# Design review: a nanobody against a STAS-like domain

The target is a STAS-like domain-containing protein from Alteromonadales, and the sequence used may be just one domain of it.

Target sequence: MSEGIMEYKINLAKDFSEFPFGRYKDTDGEFTGEAFREDHLRPILIKIKSEDTLLIDLADVAIGIGSSFLNESFAGAVKKGYIDKESFLKILKIKCDDDLYEKEIKEYIIDATMNKNARS

Starting nanobody: QVQLVESGGGLVQAGGSLRLSCAASGRTSRLKIMGWFRQAQGKEREFVATIRLRDGSTYYTNSVKGRFTISRDDATNTVYLQMNSLKPEDTAIYYCAATLVPAVTQPDSAELYDYWGQGTQVTVSS

In silico complex, binder last:
Amino acid sequence: MSEGIMEYKINLAKDFSEFPFGRYKDTDGEFTGEAFREDHLRPILIKIKSEDTLLIDLADVAIGIGSSFLNESFAGAVKKGYIDKESFLKILKIKCDDDLYEKEIKEYIIDATMNKNARS
Amino acid sequence: QVQLVESGGGLVQAGGSLRLSCAASGRTSRLKIMGWFRQAQGKEREFVATIRLRDGSTYYTNSVKGRFTISRDDATNTVYLQMNSLKPEDTAIYYCAATLVPAVTQPDSAELYDYWGQGTQVTVSS
Repeated sequence: MSEGIMEYKINLAKDFSEFPFGRYKDTDGEFTGEAFREDHLRPILIKIKSEDTLLIDLADVAIGIGSSFLNESFAGAVKKGYIDKESFLKILKIKCDDDLYEKEIKEYIIDATMNKNARS
Repeated sequence: QVQLVESGGGLVQAGGSLRLSCAASGRTSRLKIMGWFRQAQGKEREFVATIRLRDGSTYYTNSVKGRFTISRDDATNTVYLQMNSLKPEDTAIYYCAATLVPAVTQPDSAELYDYWGQGTQVTVSS
């Protein structure tokens, strides 16, 4: 059994916000898609290997999660070059009562195009 | 950039106590987990304890449970390791470590940690 496999986990409500909203910190408050991407996703995505997993648990968010939040956080990670879309789809697991958010998130990742000079 | 500075090491008799401190400076607002590792002469570095900064939850290696307590001071970005009932086997260089990664199933892997201090020597005499 591989001893080097990492199982990363984020509970959106408990680790970030029960009320995630909006896209950009400067215009939409503190708990935006940009903030989640930079503070929670990026530290994992730049370390994650193909055999690792990242579980995003959405079950405890008090109300619906907006499309701008999901797009800026997940598709934004691809656009910023933190991870390529095929790798992201392979390692990403979404925990929720139904699969609607998972489908939405994966559609945003599939549709994302990496921006020029996004890799650093 | 984050810098970690340990202090509080020294020489102590078996059964005694020491309190290690780790002061974090620089861009510390994104740190998620801080902890302690140690390395005895001739041995691999081993995990001791961690604390998750968001909620204060702690995790310890089995050999120190009940004797060591990790804690933190949010106001000063300082993490402490209170070491009680010290044994000669606790003799090692103790390193502070920190990571930006918010959560993982087991936080005891050295690969998880992005930042490391210089280490402080703890010597427990019999």

Every structure and effect described here comes from computational prediction, not from measurement. Residues are numbered sequentially along each chain, without an antibody numbering scheme.

The starting design makes most of its contacts through CDR3. Its A103 and T105 lie along a target strand, forming backbone-to-backbone hydrogen bonds with K9 and E7, while its V104 rests on the target's Y8. The binder's L100, V101 and P102 cover a patch formed by target strand residues Y8 and I10 and helix residues H40, P43, I44 and K47. Further along the loop, E111 and D114 both reach the target's K47.

The other two loops meet acidic sites. In CDR1, R30 forms a salt bridge with the target's D39 and K32 bonds to that residue's backbone. In CDR2, R52 forms a salt bridge with the target's D15, with R54 alongside.

Each variant is built on the baseline, meaning the best design so far, and compared with it. All replacements are in the binder.

## CDR1, CDR2 and the acidic sites

K32E reverses the charge of the CDR1 lysine that hydrogen-bonds to the backbone of the target's D39. Judged against the baseline, it confers greatly diminished predicted binding, and no reliable bound arrangement emerges. Glutamate cannot donate the lysine's hydrogen bond, and its negative charge probably sits badly near the target's E38 and D39.

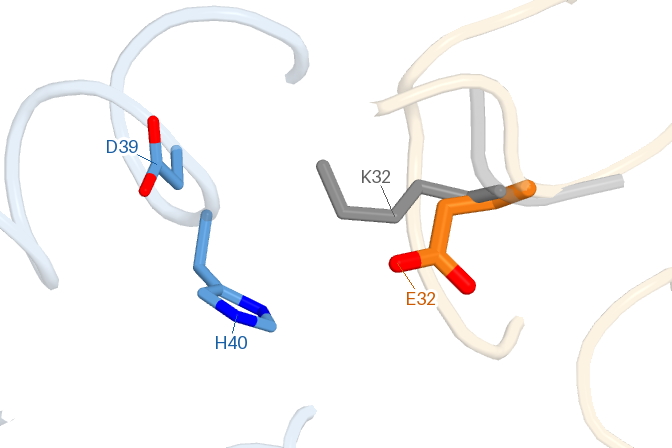
K32E near the target's D39 and H40, with the old side chain in gray, the new one in orange and target residues in blue. Dashes in these pictures mark polar contacts in a single prediction; a bond that most other predictions lack is treated as absent in the text.

R54S+L112F changes two loops. R54 bonds to the backbone of the target's K14 and lies against D15, while L112 in CDR3 only grazes the target's M6, Y8 and K47. What the pair produces is much weaker modelled binding, again without a dependable placement. Serine may be too short to cover D15, or phenylalanine too large for its space, but the two effects cannot be separated.

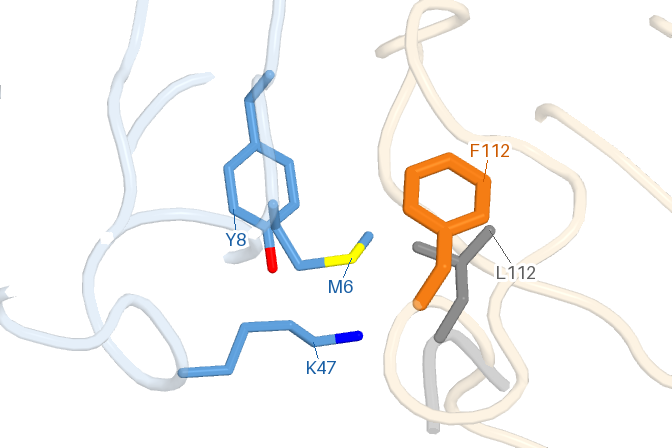
L112F beside the target's M6, Y8 and K47.

R54Y alone puts an aromatic ring in place of that arginine next to the target's K14 and D15. It is expected to weaken binding severely, and the complex is too uncertain for its contacts to be read. One possibility is that a broad, rigid ring fits poorly where a flexible chain lay. The starting design remains the baseline.

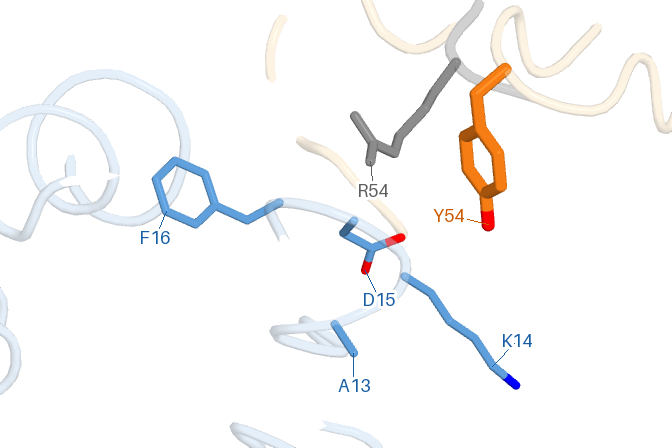
R54Y with the target's A13, K14, D15 and F16.

## CDR3 along the target strand

V104T+T105V swaps two similarly shaped residues, one resting on the target's Y8 and the other paired with the backbone of E7. Grafting this pair onto the baseline leaves its predicted grip about the same. T104 gives up the Y8 packing but bonds to the E7 backbone. V105 keeps the backbone pairing and packs against the target's E7 and K9, and the binder's Q106 picks up contacts with M6 and E7. Gains and losses may simply cancel, and the swap is not kept.

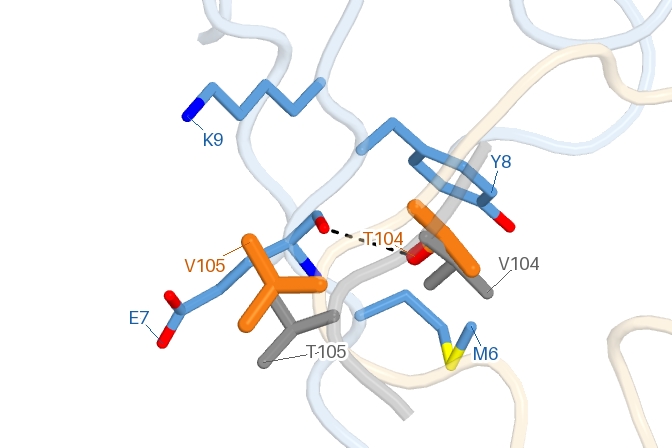
V104T+T105V along the target's M6, E7, Y8 and K9.

A103N enlarges an alanine whose backbone bonds to that of the target's K9. When it is applied, binding should strengthen greatly. The asparagine preserves the backbone bond and adds side-chain packing against K9. Its neighbors also gain contacts with the target's E7, V104 by packing and T105 by a further hydrogen bond. A modest polar side chain plausibly suits this lysine-bearing stretch and helps the whole segment settle against the strand. A103N enters the baseline.

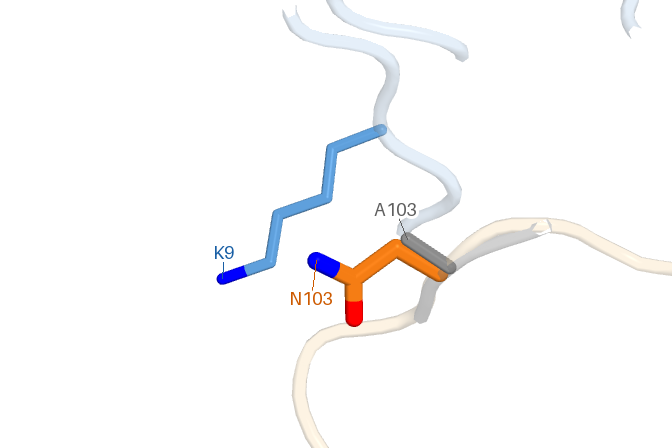
A103N next to the target's K9.

V104T now comes alone, replacing a valine that in this baseline packs against both E7 and Y8 of the target. The result is worse predicted binding. Threonine keeps the Y8 contact and bonds to the E7 backbone, but no longer packs on E7. Nearby, the binder's V101 trades the target's K47 for I44, T105 gains packing on K9, and Q106 bonds to the backbone of I5. The new hydrogen bonds apparently do not repay the lost nonpolar contact once N103 is present, so valine stays.

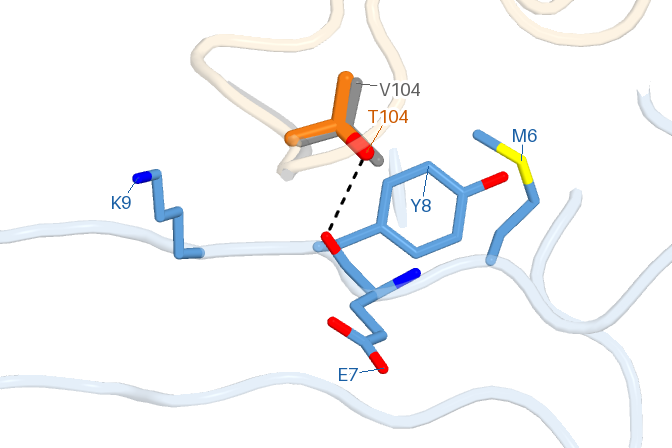
V104T with the target's M6, E7, Y8 and K9.

## CDR3 between the strand and the helix

E111Q+D114W removes two negative charges. E111 forms a salt bridge with the target's K49 and uses its backbone to bond to K47, while D114 forms a salt bridge with K47. Against the baseline, the pair confers sharply diminished predicted binding, with no trustworthy complex. Losing both partners for these lysines is a likely cause, and the bulk of tryptophan may add to it, though neither replacement can be singled out.

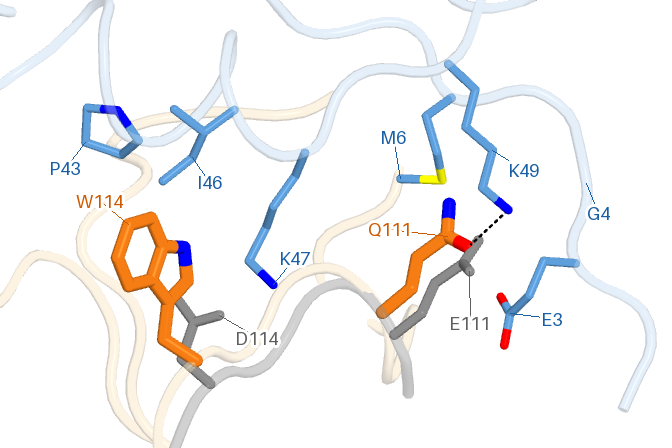
E111Q+D114W among the target's E3, G4, M6, P43, I46, K47 and K49.

N103A+T105V restores the alanine opposite the target's K9 and removes the hydroxyl from T105, which packs and hydrogen-bonds with E7. This produces much weaker computed binding. A103 still touches K9 but loses the backbone bond. V105 retains its backbone pairing and packing with E7 but lacks the additional hydrogen bond. The binder's V104 also loses contact with E7, while V101 gains the target's I44. Undoing A103N could explain much of the decline, leaving the share due to T105V unknown.

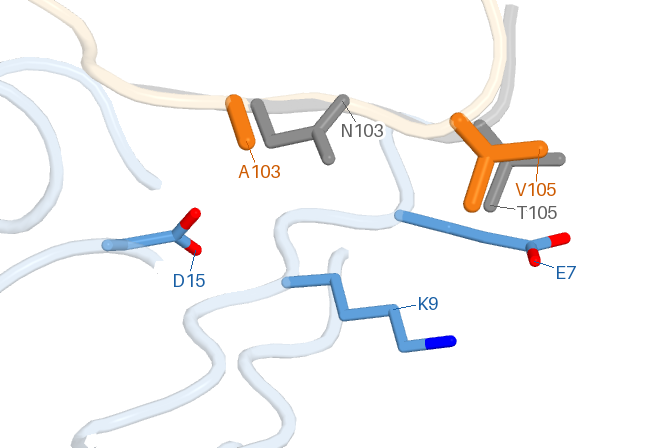
N103A+T105V with the target's E7, K9 and D15.

T105R+Q106M puts long side chains in place of the threonine bonded to the target's E7 and a glutamine that just brushes M1. It is expected to weaken binding drastically, and the nanobody finds no convincing position. Arginine might seem a natural partner for E7, but it would also lie near the target's K9, and it lacks the branched shape that favors strand pairing. Those are only possibilities, since methionine arrives with it.

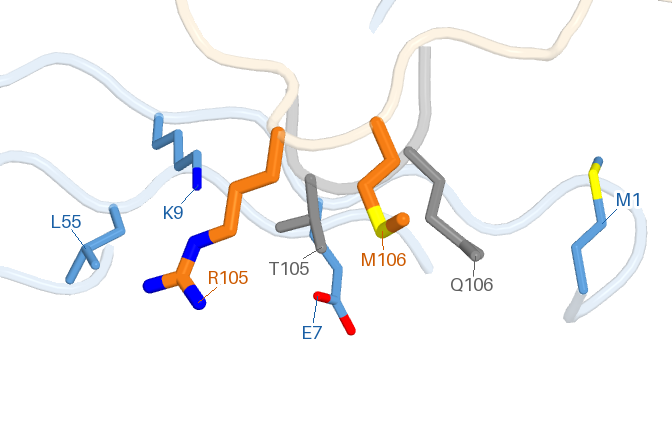
T105R+Q106M laid onto the earlier design's pose, with the target's M1, E7, K9 and L55.

L100P replaces the leucine resting on the target's helix residue P43. Introducing it leaves the modelled grip essentially unchanged. Proline packs against P43 too, which suggests that a smaller nonpolar side chain is enough here. The salt bridge from the binder's R30 to D39 and the backbone bond from its E111 to K47 both disappear without an evident cost. The baseline keeps leucine.

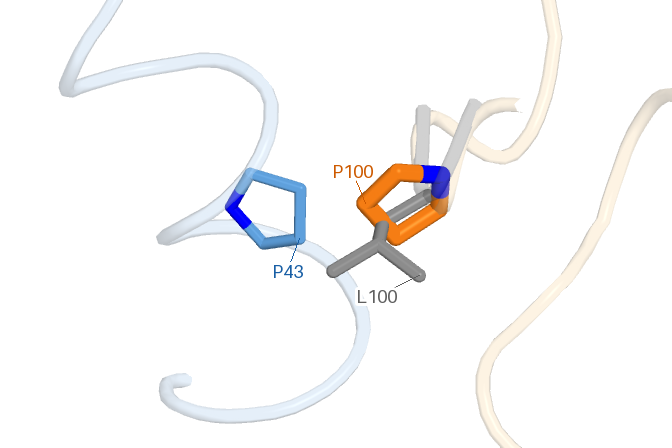
L100P against the target's P43.

D114Q alone exchanges the aspartate paired with the target's K47 for a longer, neutral amide. With this replacement, binding should weaken greatly, and no credible docking remains. Glutamine can form hydrogen bonds but not a salt bridge, so the position appears to need aspartate's charge, its short reach, or both. This loss could also be enough to explain the result for E111Q+D114W.

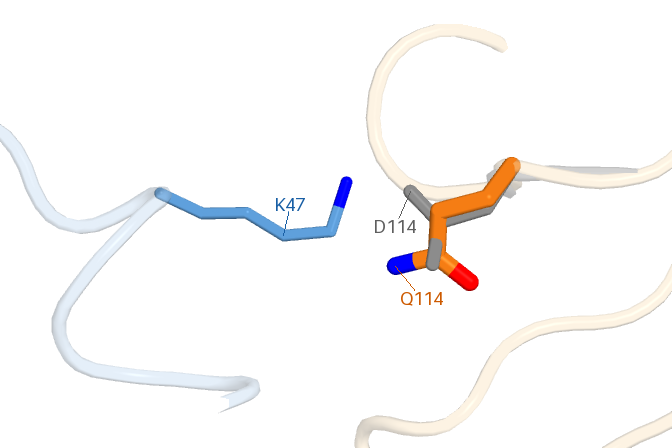
D114Q laid onto the earlier design's pose, with the target's K47.

## The flanks of the interface

R54L+E111Y replaces charged residues on either flank. In this baseline, R54 packs against the target's K14 and D15 and bonds to both backbones, while E111 contacts K47 and forms its salt bridge with K49. This variant is predicted to bind the target better.

L54 keeps only the packing on D15. Y111 gives up the salt bridge but retains the backbone's bond to K47, adds a hydrogen bond to that lysine's own backbone, and packs against both K47 and K49. Lysines have long hydrocarbon stems that an aromatic ring can cover, making tyrosine a plausible source of the gain, although neither replacement is tested alone. Evidently arginine at 54 is dispensable in this combination. Both replacements join A103N in the baseline.

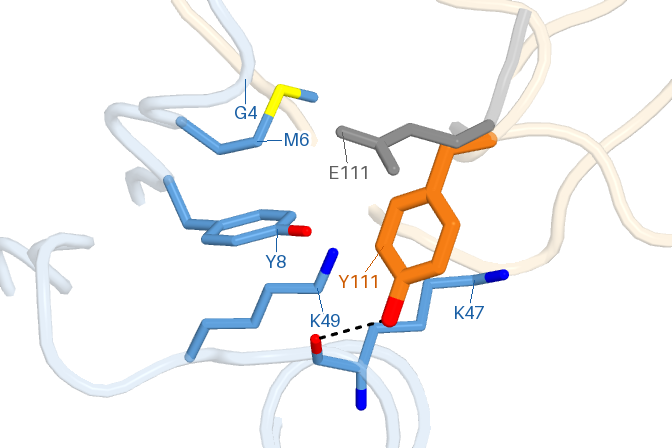
E111Y with the target's G4, M6, Y8, K47 and K49.

K32F+Y111Q replaces the lysine bonded to the backbone of the target's D39 and the tyrosine covering K47 and K49. Relative to the baseline, it confers far poorer predicted binding. F32 packs against the target's H40 but loses the D39 bond, and Q111 is left with a hydrogen bond to K49. The center shifts as well: the binder's V101 leaves P43 and K47 for I44, its P102 leaves H40 for D15, and its T105 gains packing on E7. Changing both flanks may unseat the loop between them, but the cost cannot be divided between the replacements.

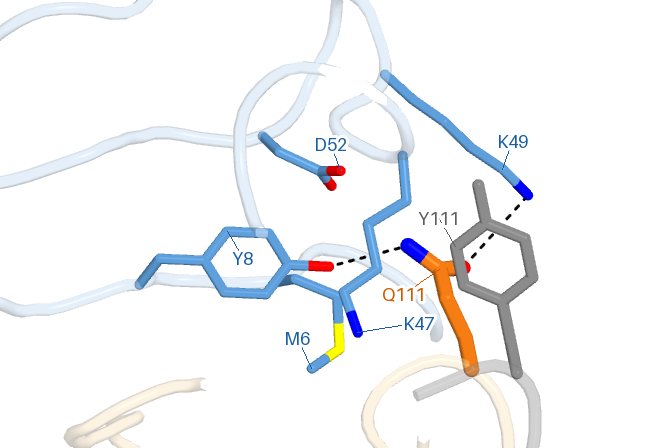
Y111Q with the target's M6, Y8, K47, K49 and D52.

## CDR3 opposite K9, K47 and E7

N103E+D114E places glutamate at the position that pairs with and packs on the target's K9, and at the one that forms a salt bridge with K47. What follows is much weaker predicted binding, with no well-defined complex. Both glutamates face lysines, so complementary charge alone does not seem sufficient. Each is one carbon longer than the residue it replaces, and either could disturb a close fit.

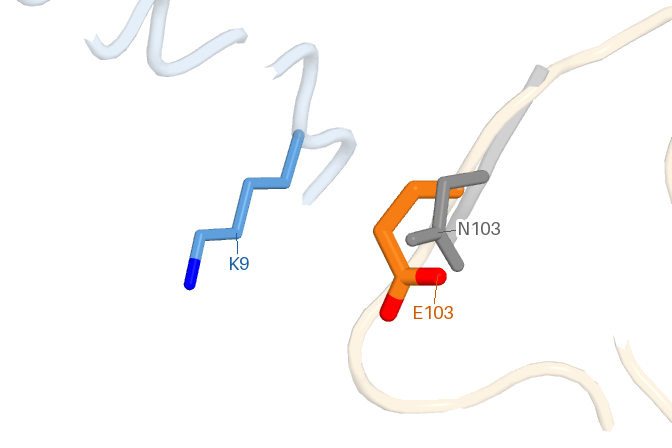
N103E beside the target's K9.

N103F+T105V makes two polar residues nonpolar: the asparagine against the target's K9 and the threonine hydrogen-bonded to E7. It is expected to weaken binding greatly. Both backbone pairings survive, F103 packs against K9, and V105 packs against E7 and K9, but threonine's additional hydrogen bonds to E7 are gone. Packing seems a poor substitute for polar groups here. Since T105V also appears in the neutral swap with V104T, it cannot be assumed to cause the loss by itself.

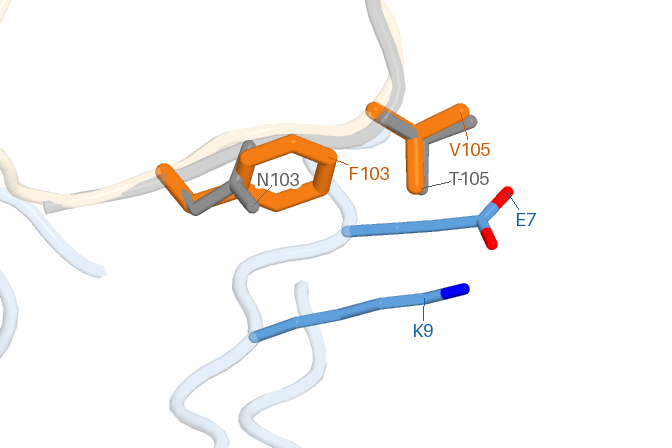
N103F+T105V opposite the target's E7 and K9.

## The resulting design

The best design overall carries R54L+A103N+E111Y. It is predicted to bind far better than the starting nanobody, and its interface is modelled with confidence.

Final sequence: QVQLVESGGGLVQAGGSLRLSCAASGRTSRLKIMGWFRQAQGKEREFVATIRLLDGSTYYTNSVKGRFTISRDDATNTVYLQMNSLKPEDTAIYYCAATLVPNVTQPDSAYLYDYWGQGTQVTVSS

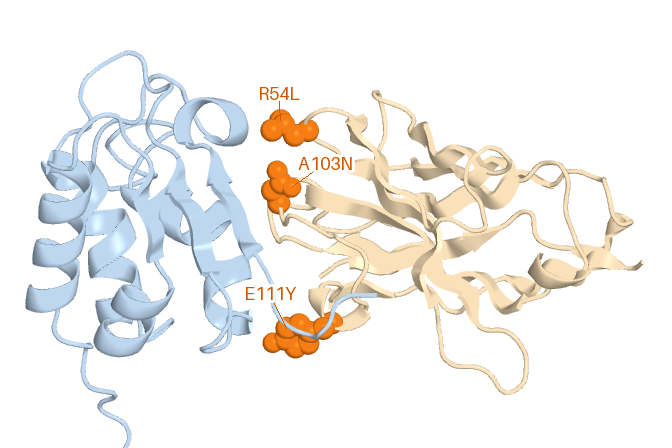
The whole final complex, with the target in pale blue, the binder in pale orange and the side chains that differ from the start as orange spheres.

## What this target wants from a binder

The predictions favor a CDR3 that pairs with the target strand at E7 and K9. Asparagine at binder position 103 gives the clearest single gain, and nonpolar valine at 104 does better than threonine beside it. Threonine at 105 supplies extra hydrogen bonds to E7, though it is never replaced alone. V101 and P102 cover the patch between strand and helix in the final model, but remain untested. Position 100 accepts leucine or proline against the target's P43.

At the target's K47 and K49, the predictions favor aspartate at binder position 114 and, on evidence from paired replacements, tyrosine at 111. On the acidic side, they favor keeping K32 by the target's D39, and the untested R30 and R52 retain their salt bridges to D39 and D15. Position 54 can hold arginine, or leucine when Y111 is present.

The replacements the predictions most clearly argue against are a negative charge at 32, tyrosine at 54 and a neutral amide at 114. Longer or bulkier residues at 103, 105, 112 and 114 also call for caution, since each appears in a pair with much weaker predicted binding, even where the new charge seems to match the target.